Scientist: The target is an anti-sigma factor antagonist from Solirubrobacterales: MSSLARIVVEQHGAFPVVAIEGEVDASNATEISRSIDAALSNHSIALVVDLTETGYLDSAGINLLFALGARLRDRQQRLLLVVDPASPVARIVAISGLAVAERTEETRAAALEQAHAGL

The starting nanobody, numbered sequentially, is: QVQLQESGGGLVQAGGSLRLSCAASAALSSFELVGWYRQAPGKERAAAAAAIKGGGTYAADSVKGRFTISRDNAKNTVYLQMNSLKPEDTAVYYCAALRSLQSDYYYWGQGTQVTVSS

Colleague: Every structure and every change in binding here is a prediction, not a measurement.

Scientist: The first candidate changes binder Gln102 to Trp, in CDR3. The glutamine rests against target Tyr56 and hydrogen-bonds to the backbone of Leu57. What happens?

Colleague: It is predicted to bind more tightly and becomes the baseline. Tryptophan keeps both contacts and reaches target Pro88, Val89 and Ile92, while binder Asp104 gains a salt bridge to target Arg91. The broad ring probably helps by covering a hydrophobic patch that glutamine leaves open.

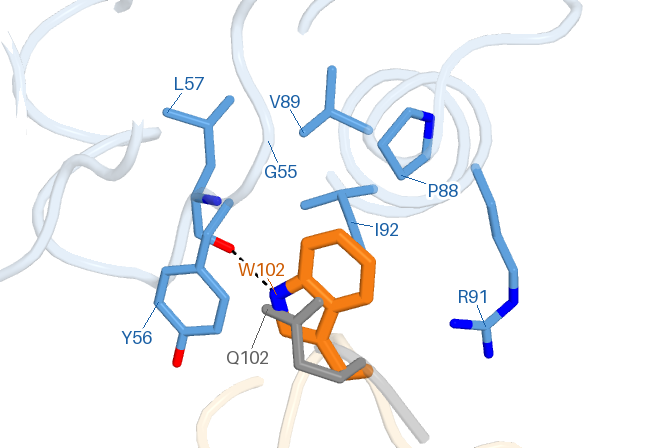
Gln102 to Trp, with the old side chain gray, the new one orange and target residues, including Tyr56, Pro88, Val89 and Ile92, blue. The close-ups each come from a single predicted structure, whose polar contacts are dashed; some don't hold up in repeat predictions, and the text doesn't count them.

Scientist: What about binder Tyr106 to Phe? That CDR3 tyrosine only grazes target Arg91 and Ile95.

Colleague: It comes out behind in the prediction, so tyrosine stays. Phenylalanine grazes only Arg91, and binder Tyr58 loses a contact with target Val100. Removing the hydroxyl may shift how the binder sits, though such light contacts explain little.

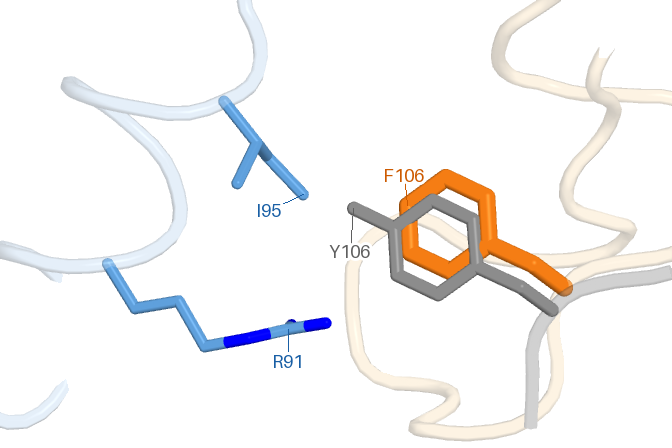
Tyr106 to Phe, beside target Arg91 and Ile95.

Scientist: In CDR2, binder Tyr58 lies against target Ser96, Gly97 and Val100. How does Tyr58 to Lys fare?

Colleague: It is predicted to bind much more weakly and is dropped. Lysine still meets Ser96 and Gly97 but loses Val100. A long, charged side chain probably pays to shed water here without finding an opposite charge.

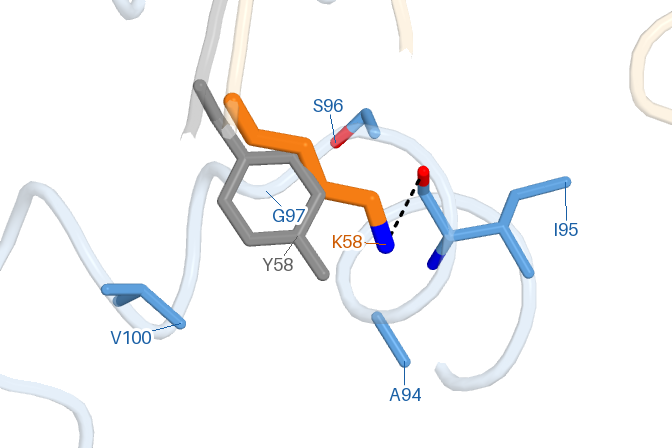
Tyr58 to Lys, with target Ser96, Gly97 and Val100.

Scientist: Next come binder Leu101 to Ile and Asp104 to Pro together, in CDR3. The leucine contacts target Asp58 and Ile92, and its backbone hydrogen-bonds to Arg91, the aspartate's salt-bridge partner.

Colleague: The pair falls far behind in the prediction and is discarded. No reliable bound arrangement emerges. Proline cannot make the salt bridge, and both new residues could constrain the loop, but their effects can't be separated.

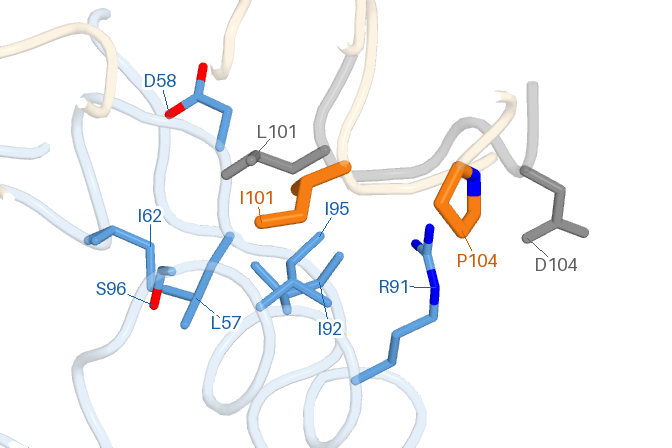
Leu101 to Ile and Asp104 to Pro, overlaid on the baseline pose near target Asp58, Arg91 and Ile92.

Scientist: And binder Leu101 to Arg alone, replacing the side chain that touches target Asp58 and Ile92?

Colleague: That is predicted to be very harmful, so leucine remains. The binder can't be placed with confidence. Although Asp58 offers an opposite charge, the site also has hydrophobic residues, and partly burying arginine among them is probably costly.

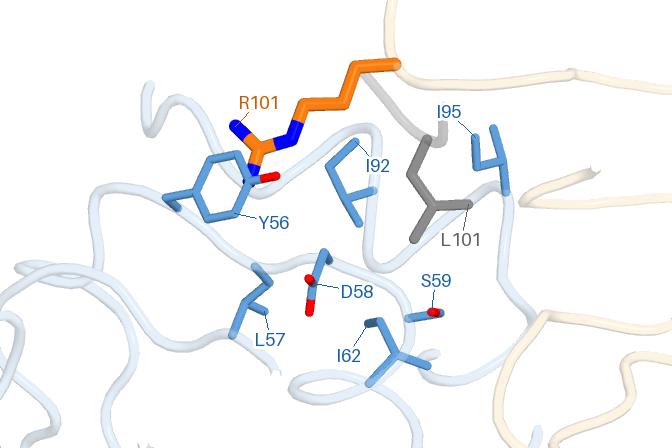
Leu101 to Arg, overlaid on the baseline pose near target Asp58, Ile62, Ile92 and Ile95.

Scientist: Another candidate combines binder Leu33 to Lys with Tyr58 to Asn. Leu33, in CDR1, leans on target Ile95, while the tyrosine covers target Ser96, Gly97 and Val100.

Colleague: Predicted binding is far weaker, and neither edit is kept. There is no trustworthy pose to read contacts from. A charge against the hydrophobic Ile95 is a plausible cause, but the asparagine could contribute too.

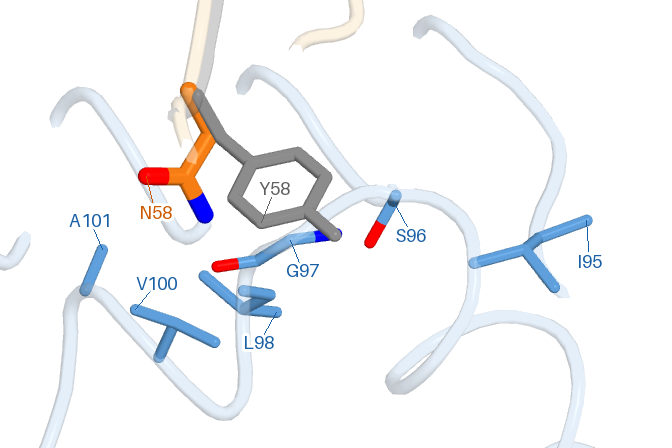
Tyr58 to Asn, overlaid on the baseline pose near target Ser96, Gly97 and Val100.

Scientist: What does binder Leu33 to Ile do at that same contact with target Ile95?

Colleague: It comes out far behind in the prediction, and the baseline stands. Isoleucine only brushes target Ile95 and Ser96, although binder Leu101 now reaches Ile95. Moving the branch closer to the backbone seems to loosen the fit, so shape may matter here as much as hydrophobicity.

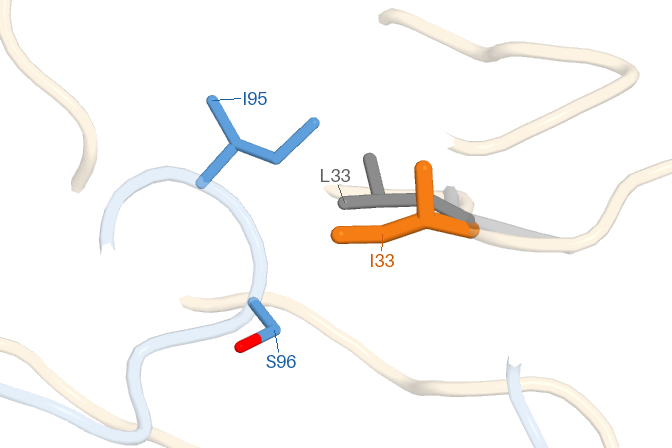
Leu33 to Ile, beside target Ile95 and Ser96.

Scientist: Then there is binder Tyr58 to Ser, again replacing the ring over target Ser96, Gly97 and Val100.

Colleague: This edit is predicted to be helpful and joins Trp102 in the baseline. Serine gives up Val100, but sits against target Phe66 and Gly97 and hydrogen-bonds to the backbone of Ser96. A short, neutral side chain probably lets CDR2 settle close and make that bond, without the burden of lysine's charge.

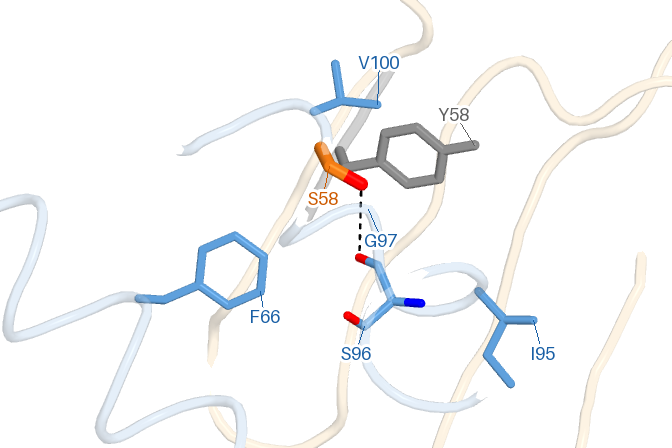
Tyr58 to Ser, with target Phe66, Ser96, Gly97 and Val100.

Scientist: How about binder Leu101 to Met? The leucine still touches target Asp58 and Ile92, with its backbone bonded to Arg91.

Colleague: The candidate is predicted to bind more weakly and is set aside. Methionine keeps those contacts and adds target Ile95 and Ser96, so contacts alone don't explain the loss. Its more flexible chain may cost more to hold in place.

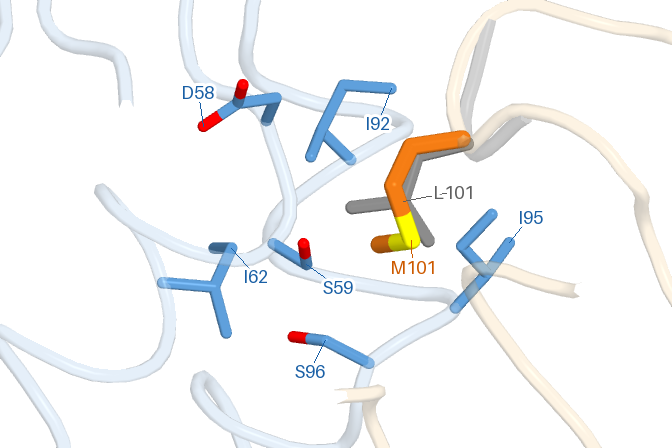
Leu101 to Met, among target Asp58, Ile92, Ile95 and Ser96.

Scientist: Binder Gly55, in CDR2, has only a glancing contact with target Asn63. What comes of Gly55 to Asn?

Colleague: It is predicted to be harmless, with no real gain, so glycine stays. Asparagine makes the same faint contact, which suggests that it sits at the rim with little to do.

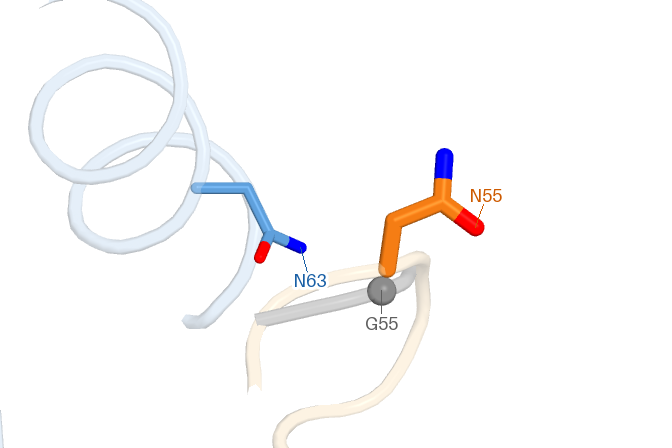
Gly55 to Asn, next to target Asn63.

Scientist: And binder Leu98 to Met, in CDR3, where the leucine just skims target Arg91 and Ile95?

Colleague: The prediction puts it behind the baseline, and it isn't kept. Methionine lies more fully against Ile95, which doesn't account for the drop. Leucine may be better at supporting the shape of the binder's own loop.

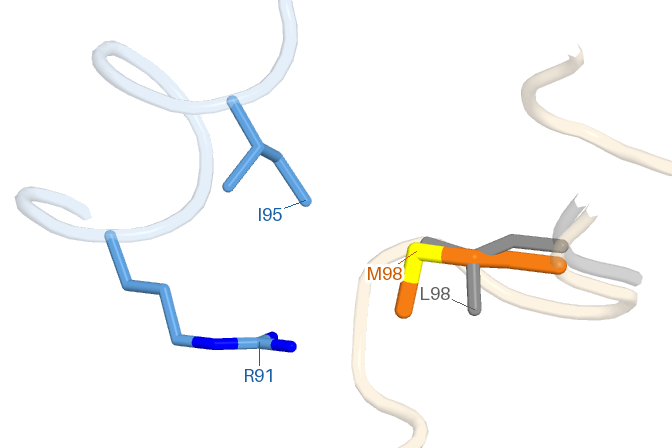
Leu98 to Met, near target Arg91 and Ile95.

Scientist: Now take binder Gly56 to Ala with Tyr105 to Asn. The glycine, in CDR2, hydrogen-bonds through its backbone to target Asn63, and the CDR3 tyrosine has no lasting target contact.

Colleague: Together they come out ahead in the prediction, and both enter the baseline. Alanine keeps the backbone bond and adds contact with target Phe66, while Asn105 also finds no steady partner on the target. A methyl group against an aromatic ring is a plausible gain, but neither edit appears alone, so the credit can't be assigned.

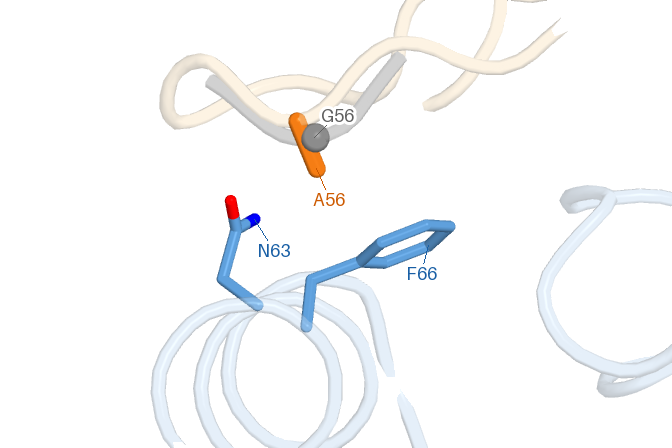
Gly56 to Ala, with target Asn63 and Phe66.

Scientist: What about binder Ile52 to Phe plus Leu101 to Tyr? Ile52, in CDR2, nestles against target Ser59, Ile62 and Ser96. The leucine meets target Asp58 and Ile92, and Arg91 through its backbone.

Colleague: The combination is predicted to be very harmful and goes no further. Its placement on the target is uncertain. Either aromatic ring could be too bulky for a space that suits a smaller, branched side chain.

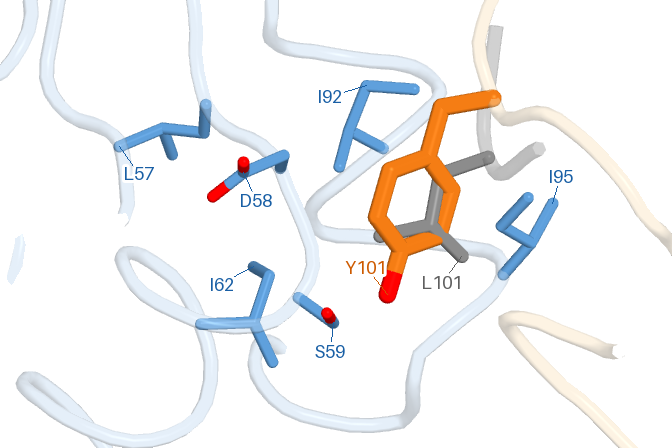
Leu101 to Tyr, overlaid on the baseline pose near target Asp58, Ile62 and Ile92.

Scientist: Back at binder Gly55, with its light touch on target Asn63, how does Gly55 to Tyr do?

Colleague: Weaker binding is predicted, so the baseline is unchanged. Tyrosine lies against target Asn63 and Ala67 and hydrogen-bonds to the backbone of Asn63. Those additions don't explain the result, though accommodating a large ring might strain the CDR2 turn.

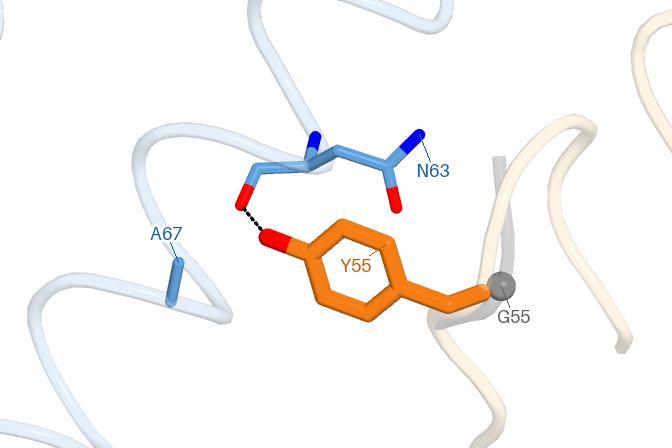
Gly55 to Tyr, beside target Asn63 and Ala67.

Scientist: Another pairing is binder Ser58 to Leu with Leu101 to Tyr. The serine touches target Phe66 and Gly97 and bonds to the Ser96 backbone, while Leu101 has its contacts with target Asp58, Arg91 and Ile92.

Colleague: This one lands far behind in the prediction, and both edits are dropped. No dependable complex emerges. Leucine can't make serine's side-chain hydrogen bond, and tyrosine may crowd its site. Both candidates containing Tyr101 fare badly, but neither isolates it.

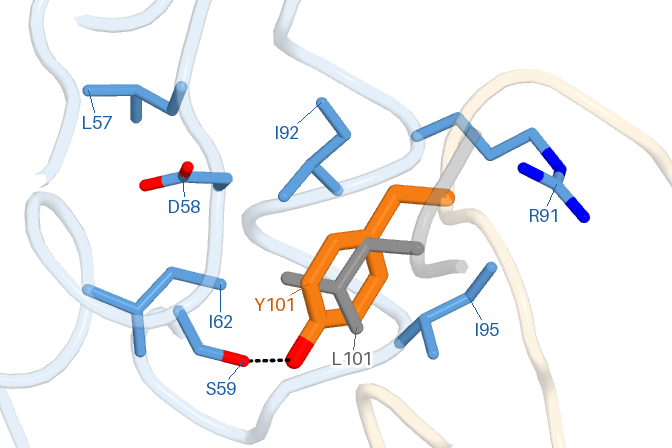
Leu101 to Tyr, with target Asp58, Arg91, Ile92 and Ile95.

Scientist: And binder Gly55 to Ser, where the glycine is just within reach of target Asn63?

Colleague: It comes out about level in the prediction, and glycine is retained. The serine's backbone hydrogen-bonds to Asn63, but an exposed bond may do little more than replace one to water.

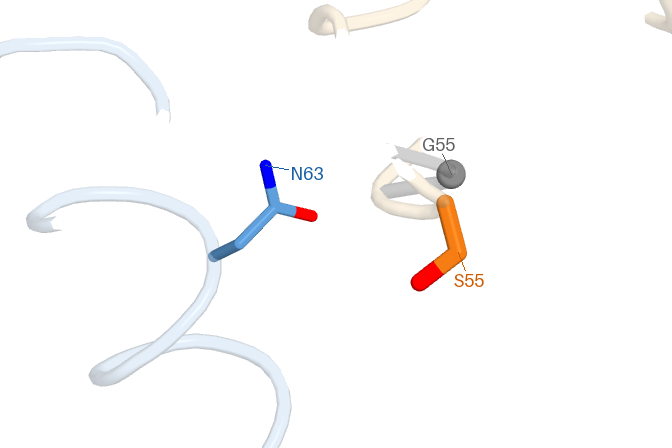
Gly55 to Ser, next to target Asn63.

Scientist: What happens with binder Leu98 to Tyr, given the leucine's slight contact with target Arg91 and Ile95?

Colleague: It is predicted to bind far more weakly, so leucine stays. Tyrosine presses on Ile95, binder Tyr37 touches that residue and hydrogen-bonds to its backbone, and binder Leu33 reaches target Ser96. Meanwhile binder Ile52 loses target Ser96, binder Ser58 loses target Gly97, and the backbone of binder Ser103 loses its bond to target Arg91. The ring seems to tilt the binder, trading established contacts for less useful ones.

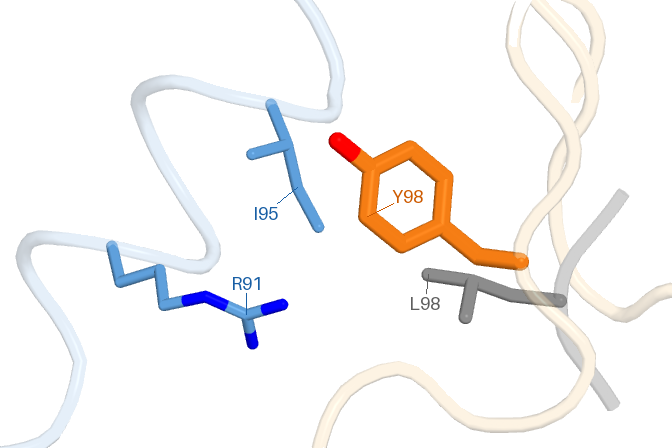
Leu98 to Tyr, near target Arg91 and Ile95.

Scientist: Which design is best overall?

Colleague: The one carrying Gln102 to Trp, Tyr58 to Ser, Gly56 to Ala and Tyr105 to Asn. It comes out far ahead of the start in the prediction, with a confidently modelled interface: QVQLQESGGGLVQAGGSLRLSCAASAALSSFELVGWYRQAPGKERAAAAAAIKGGATSAADSVKGRFTISRDNAKNTVYLQMNSLKPEDTAVYYCAALRSLWSDNYYWGQGTQVTVSS

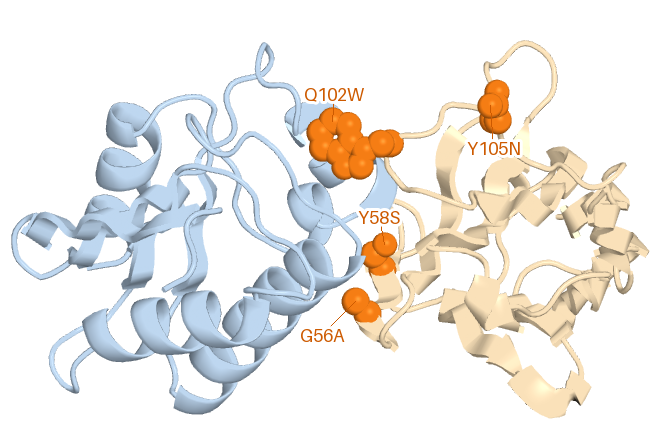
The whole final complex, with the target pale blue, the binder pale orange and the side chains that differ from the start as orange spheres.

Scientist: So what does this target want from a binder?

Colleague: In CDR3, the predictions favor a large aromatic side chain at binder position 102, with tryptophan covering target Tyr56, Pro88, Val89 and Ile92, and a leucine beside it at 101. Target Arg91 is held by binder Asp104 and the backbones of Leu101 and Ser103.

In CDR1 and CDR2, they favor binder Leu33 against target Ile95 and a small, neutral hydrogen-bond donor at 58, facing the backbone of target Ser96. Binder Ala56 fits against target Phe66, though its support comes from a paired edit. The modelled interface also has binder Glu32 bonding to target Ser59, binder Ile52 against target Ile62, and the backbone of binder Lys53 bonding to target Asn63, but no single edit probes these.

The predictions argue against positive charge at binder positions 58 and 101, against replacing the leucines at 33, 98 and 101 even with similar residues, and against removing the hydroxyl of Tyr106. Aromatic rings at 52 and 101 are suspect, and position 55 tolerates small polar residues better than tyrosine. Extra contacts alone are a poor guide, since several candidates gain them and are still predicted to bind more weakly.